Engineer: What is the target?

Analyst: A Bacillaceae protein involved in ribonucleotide reduction, or possibly one domain of it.

Engineer: Here is its sequence: MSSGNTIVYYSMTGNTKAFAERFKAEGYEVVSVEHAEPSEPFTLFTPTYNFGEVPQPVREFLDKYEGLLTGVVAFGNRNWGAKFAQAGDLIAEVCEVPLLRKVEMRGTDEDYEYVKERINWQK

The starting binder has three helices: SAEDLNAEFRLDKEGLPQAVAKMSEADADEMERLLKENIEKYKDEPEASEILHEMYDEFLRLRRERNQ

Co-folded model of the target and the binder:
């Protein structure tokens, strides 16, 4: 399934939002889970909560819209070891979609280029 | 940035009671080790160091309480 032109994100501390918003310059529709009502395939950008969990707003969003999910980019902090960005692993397993990348904090330009290439591949 | 990291640590601290309640003993041993490691890693970052010490003190209290 094509990823479409929509990125849906959740952000708790601003890192995920800052990374996702860079994609607006590439023509993507970038919208928070709190406002998103997708009718087309989308990519999800999400942080990890509580040392390895999927944030509740993301879980609630996916309860409604997982059928349109095409991939996930997960964010976290390597200071917590094996739990780094584990929300992405959980979503990829449950929703049967690719985990495109684990990104630390705001990410790097390399992270941005990597994710951009992967989303375009799915179009 | 230092502000982004501090915000992340504060969020981690906020979730600590729920996390500790669910941790296996093996996960709790690892978290205690990581907290000590991070306290040393960020010892020269005043705000991060303060948050991490508060997390460590709370972690030990929570872990002790769940075993009573």

What is the site like?

Analyst: Mostly loops, with exposed aromatic rings at Phe51 and Trp80, polar Thr13 and Asn79, and charged Glu53 and Arg106. The structures and outcomes I describe are all computed predictions of the interface, not measurements.

Engineer: Taking the starting binder as the reference, what do Leu5Val, Ala7Leu and Asp27Glu do together?

Analyst: Their predicted effect is negative. In the first helix, Leu7 retains alanine's contact with target Thr13; in the second, the longer Glu27 reaches target Phe51. But the binder shifts, and its Phe9 leaves target Trp80. No single mutation can be blamed.

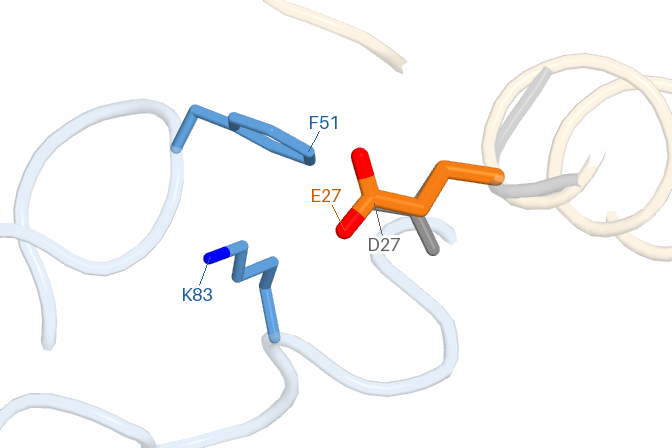
Asp27Glu near target Phe51 and Lys83, with the old side chain gray, the new one orange and target residues blue. Only one of the repeated predictions is pictured each time, with dashes for its possible hydrogen bonds; the text counts only contacts that most of the models share.

Engineer: And Asn38Tyr, in the second helix?

Analyst: The modelled interaction gets weaker. Asn38 hydrogen-bonds to the backbone of target Asn79, whereas tyrosine bonds to the target's Arg78 backbone and Glu104. The binder moves, and its Asp12 and Leu16 lose target Phe51, which may outweigh the new bonds.

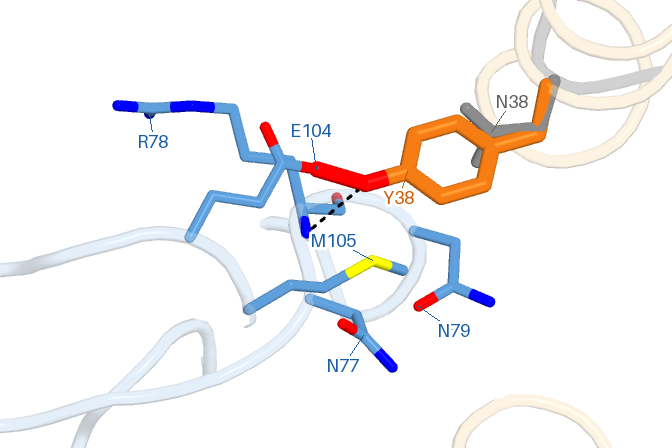
Asn38Tyr with target Arg78, Asn79 and Glu104.

Engineer: What about Glu8Trp, in the first helix?

Analyst: It is predicted to be harmful. Glutamate hydrogen-bonds to target Thr13 and Asn15. Tryptophan instead lies against target Phe75, Gly76, Asn77 and Met105, and that added surface apparently cannot replace the polar anchoring.

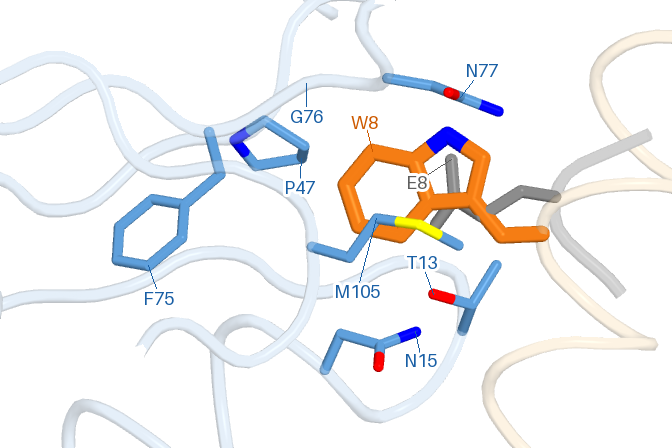
Glu8Trp among target Thr13, Asn15, Phe75 and Met105.

Engineer: Suppose we combine Leu16Phe, Ala19Gly and Tyr42Ala.

Analyst: The predicted effect is strongly negative, and the binder has no reliable placement. Leu16 and Ala19 normally touch target Phe51, while Tyr42 hydrogen-bonds to target Asn79. Alanine cannot make that bond and glycine tends to loosen helices, so either could contribute.

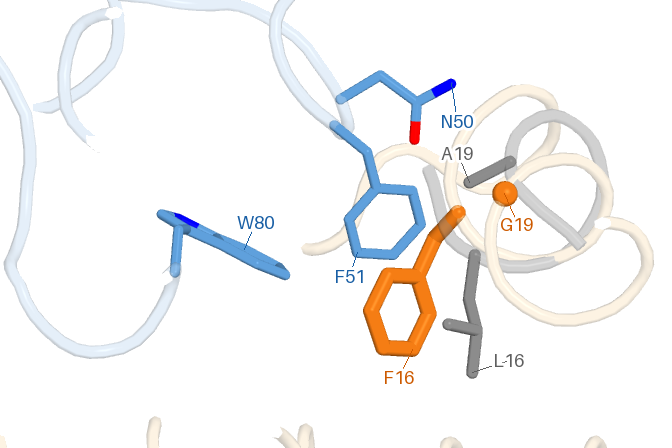
Leu16Phe and Ala19Gly beside target Asn50, Phe51 and Trp80.

Engineer: How do Leu11Arg, Asn38Gln and Leu52His fare?

Analyst: The modelled interaction gets much weaker, with no trustworthy arrangement to inspect. Arginine brings charge where Leu11 meets target Met12 and Thr13, glutamine lengthens the side chain facing target Asn79, and histidine replaces a leucine that grazes target Trp80. Their effects cannot be separated.

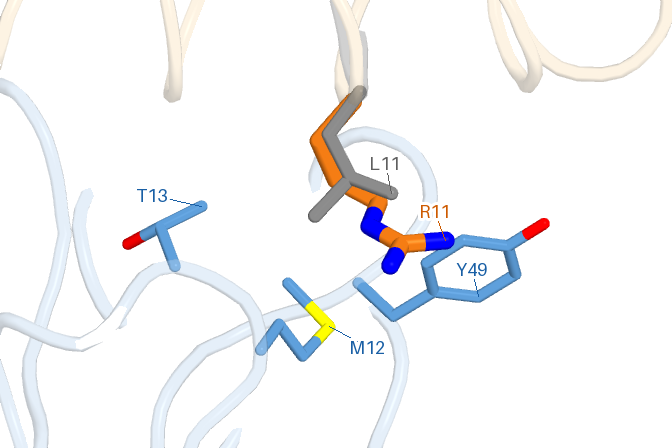
Leu11Arg with target Met12, Thr13 and Tyr49.

Engineer: What happens with Leu35Thr?

Analyst: This mutant is predicted to be harmful. Leu35, in the second helix, rests against target Trp80. Threonine hydrogen-bonds to target Asn79 instead, and the binder settles differently. The ring seems to need leucine's hydrophobic cover.

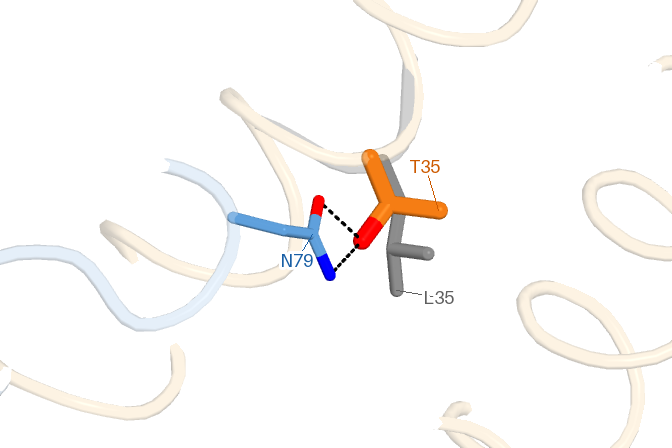
Leu35Thr beside target Asn79.

Engineer: And Phe9His with Ala19Pro and Met55Arg?

Analyst: Together they are predicted to be very harmful, leaving the binding position uncertain. Phe9 and third-helix Met55 both contact target Trp80, and both become more polar. Proline may also distort the first helix near target Phe51.

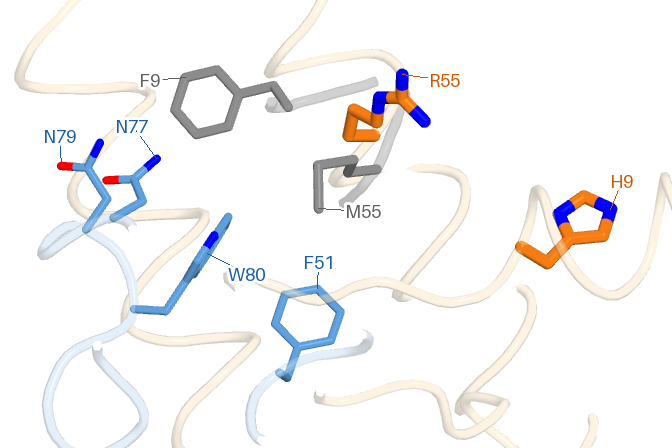
Phe9His and Met55Arg around target Phe51, Asn79 and Trp80.

Engineer: What does Glu8His do?

Analyst: Its predicted effect is strongly negative, and no dependable complex emerges. Histidine can hydrogen-bond, but it lacks glutamate's negative charge and flexible reach, which may matter for engaging target Thr13 and Asn15.

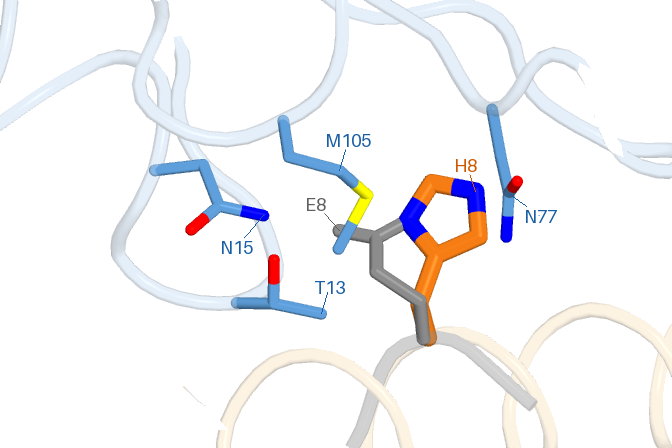
Glu8His near target Thr13, Asn15, Asn77 and Met105.

Engineer: How about Lys22Pro, at the end of the first helix?

Analyst: The modelled interaction becomes far weaker, and where the binder sits is unclear. Lys22 forms a salt bridge with target Glu53. Proline removes the charge and constrains the backbone, and either might be responsible.

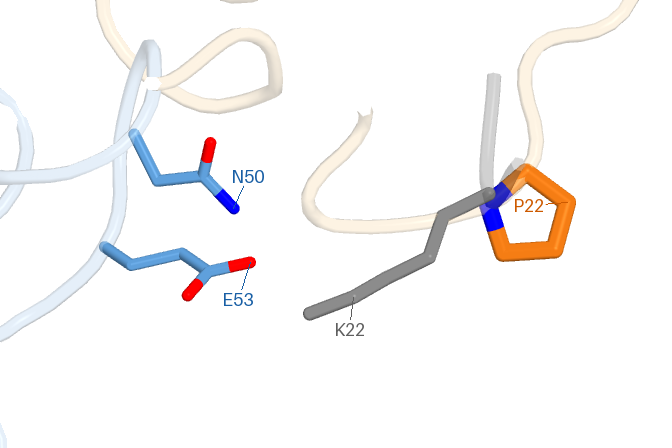
Lys22Pro with target Asn50 and Glu53.

Engineer: What about Leu11Val?

Analyst: It is predicted to be helpful, and becomes the reference. Leucine contacts target Met12 and Thr13, while valine contacts Thr13 and Tyr49. Binder Ala19 also gains target Asn50. The shorter hydrophobic side chain may let the first helix nestle against that loop.

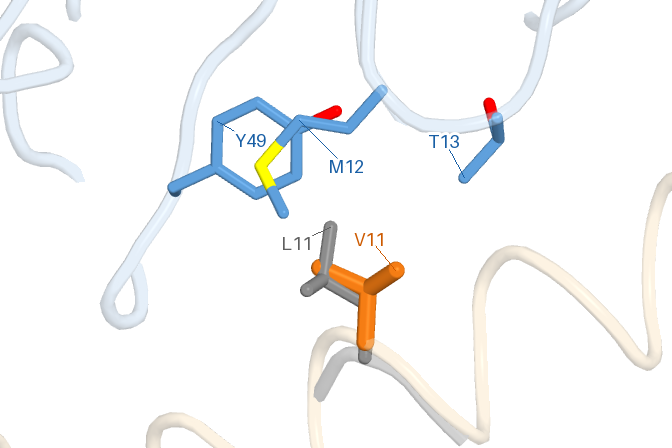
Leu11Val among target Met12, Thr13 and Tyr49.

Engineer: On that background, what does Asn38Ser do?

Analyst: The predicted effect is negative, by a wide margin. Serine still hydrogen-bonds to target Asn79, but loses asparagine's backbone bond and snug contact there. The binder slides and its Phe9 leaves target Trp80, suggesting that a hydrogen bond alone is not enough here.

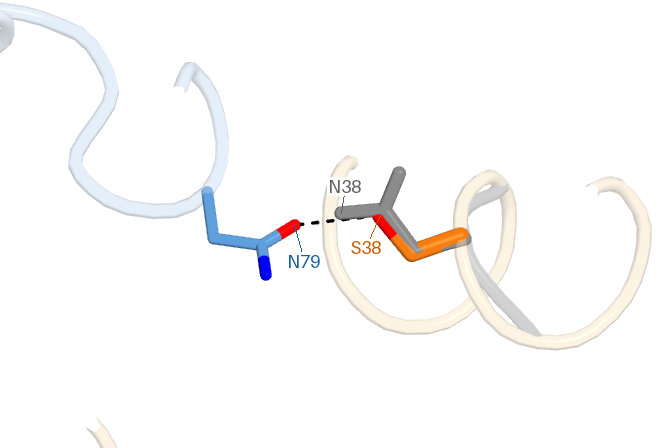
Asn38Ser beside target Asn79.

Engineer: And Glu8Tyr, Gln18Ser and Met31Leu together?

Analyst: The modelled interaction gets weaker. Ser18 gains a hydrogen bond to target Asn50, and Leu31 touches target Phe51 and Trp80 as methionine does. Tyr8 touches target Thr13 and Asn15 without glutamate's bonds. That fits the other replacements of Glu8, though this mutant doesn't isolate it.

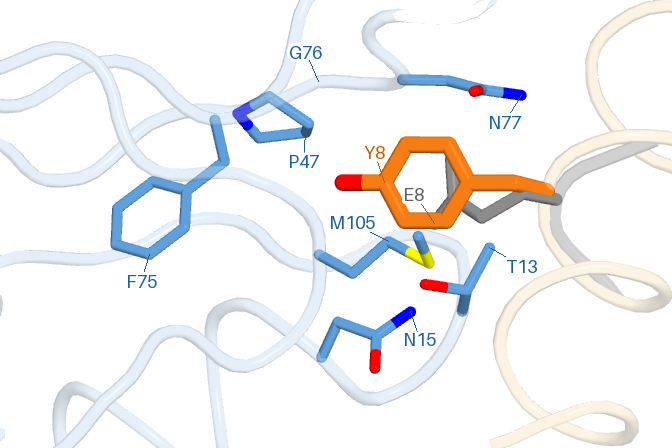
Glu8Tyr among target Thr13, Asn15, Gly76 and Met105.

Engineer: What comes of Lys13Leu, Leu34Thr and Asn38Ile?

Analyst: Their predicted effect is positive, so the reference takes all three. Binder position 13 makes no lasting target contact either way, and Thr34 stays against target Trp80. Ile38 gives up the backbone bond to target Asn79 but touches both that residue and Trp80. Extra hydrophobic cover is a plausible reason, though the credit belongs to the set.

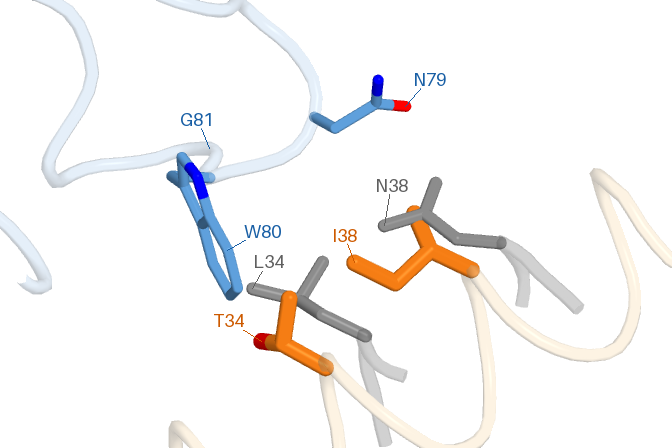
Asn38Ile and Leu34Thr with target Asn79, Trp80 and Gly81.

Engineer: How do Leu5Ile, Ala7Glu and Val11Ala compare with that?

Analyst: They are predicted to be very harmful. Ile5 keeps leucine's current contact with target Met105, but Glu7 only brushes target Thr13. Ala11 loses target Tyr49 and scarcely reaches Met12 or Thr13. Looser packing along the first helix may explain it.

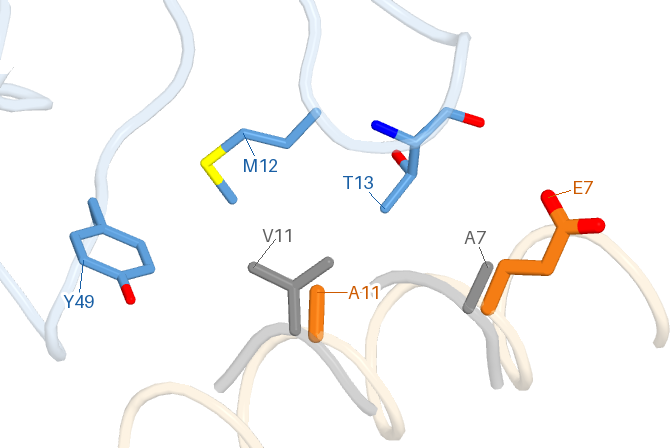
Val11Ala and Ala7Glu near target Met12, Thr13 and Tyr49.

Engineer: What about Asp12Glu?

Analyst: The modelled interaction gets stronger, making this the reference. Aspartate hydrogen-bonds to target Trp80 and the Asn50 backbone. Glutamate bonds to the backbone of both Asn50 and Phe51 while still lying against Trp80, so its extra length seems to suit that loop. Binder Glu8 also gains a hydrogen bond to target Tyr49.

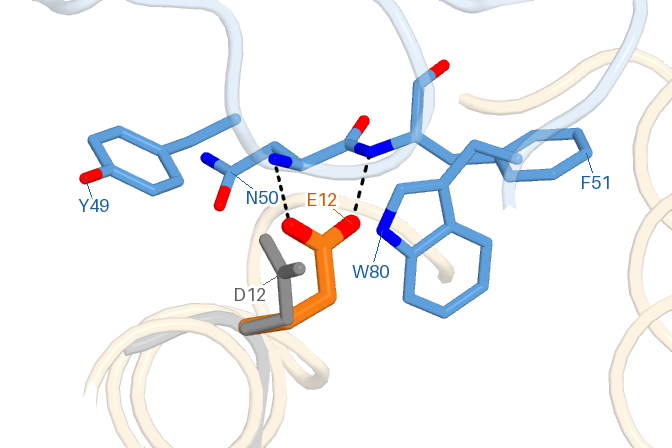
Asp12Glu among target Tyr49, Asn50, Phe51 and Trp80.

Engineer: And Glu8Gln?

Analyst: The predicted effect is strongly negative. Glutamine keeps the hydrogen bond to target Thr13 but loses those to Asn15 and Tyr49, and binder Glu12 lets go of target Asn50. Since glutamine is nearly the same size, the charged carboxylate itself appears to matter.

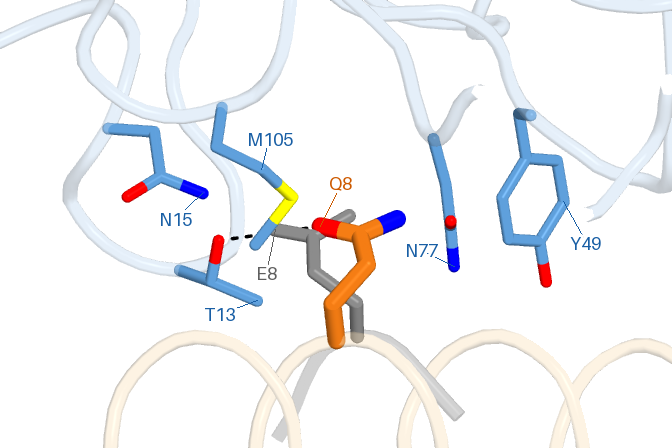
Glu8Gln with target Thr13, Asn15 and Tyr49.

Engineer: What do Glu12Pro, Met31Phe and Ile38Val do?

Analyst: They are predicted to be highly harmful, with no convincing fit to the target. Proline cannot make Glu12's bonds and may kink the first helix. Phe31 adds rigid bulk by target Phe51 and Trp80, while Val38 offers Trp80 less cover. Any of these could contribute.

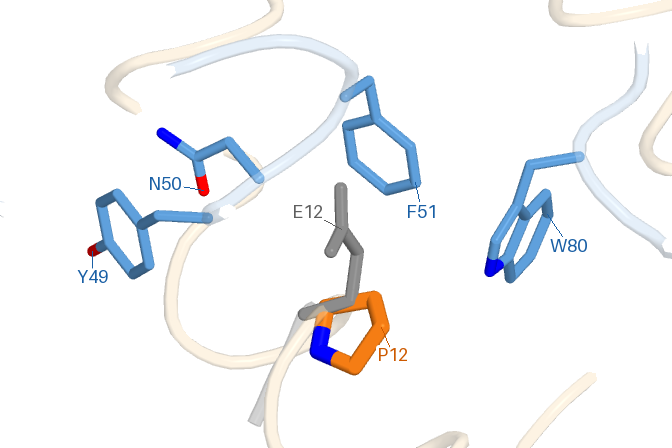
Glu12Pro near target Asn50, Phe51 and Trp80.

Engineer: How about Phe9Gly, Lys22Tyr and Ile38Thr?

Analyst: The modelled interaction gets much weaker, and the binder's placement is unresolved. Glycine removes a ring that meets target Trp80, tyrosine cannot form the salt bridge to target Glu53, and threonine makes position 38 smaller and more polar. The cause could be any or all of them.

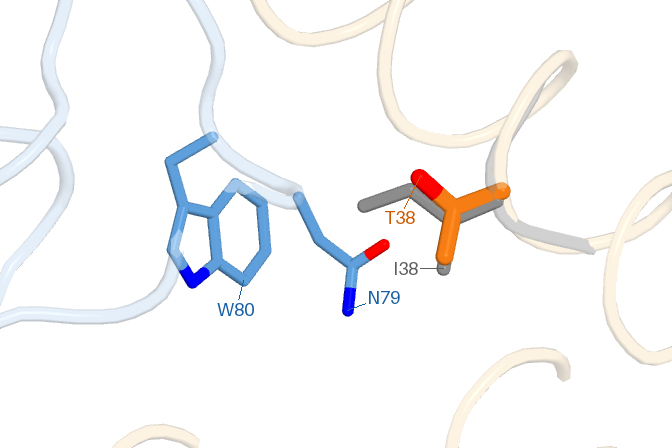
Ile38Thr beside target Asn79 and Trp80.

Engineer: Which design is best overall?

Analyst: The one carrying Leu11Val, Asp12Glu, Lys13Leu, Leu34Thr and Asn38Ile. Its modelled interaction is far stronger than the starting binder's, and the interface is predicted with confidence.

Its sequence is: SAEDLNAEFRVELEGLPQAVAKMSEADADEMERTLKEIIEKYKDEPEASEILHEMYDEFLRLRRERNQ

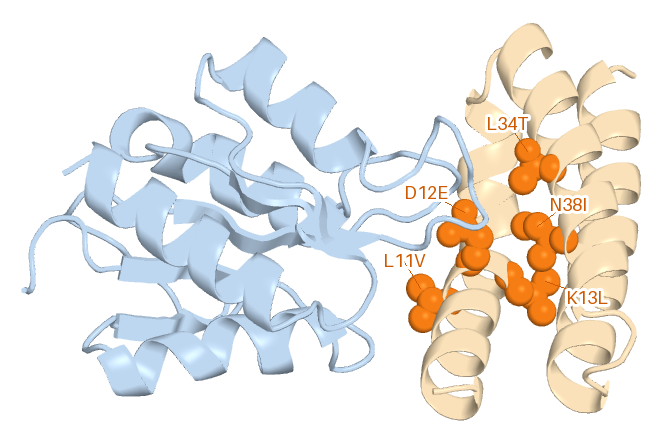
The final complex, with the target pale blue, the binder pale orange and side chains that differ from the start as orange spheres.

Engineer: So what does this target want from a binder?

Analyst: The predictions favor glutamates at binder positions 8 and 12, the former bonding to target Thr13, Asn15 and Tyr49, the latter to the Asn50 and Phe51 backbone. Between them, position 11 does best with a compact hydrophobic valine.

They also favor a largely hydrophobic cradle for target Trp80, built from binder Phe9, Met31, Thr34, Leu35, Ile38 and Met55, although only Leu35 is supported by a mutation on its own. Around the edges, binder Lys41 and Tyr42 hydrogen-bond to target Asn79, and binder Asp4, Lys22 and Asp27 pair with target Arg106, Glu53 and Lys83, respectively.

They argue against replacing Glu8, even with glutamine, and against threonine at 35, serine or tyrosine at 38, and proline at 22. Proline and glycine elsewhere in the first helix also look risky, though they appear only alongside other mutations.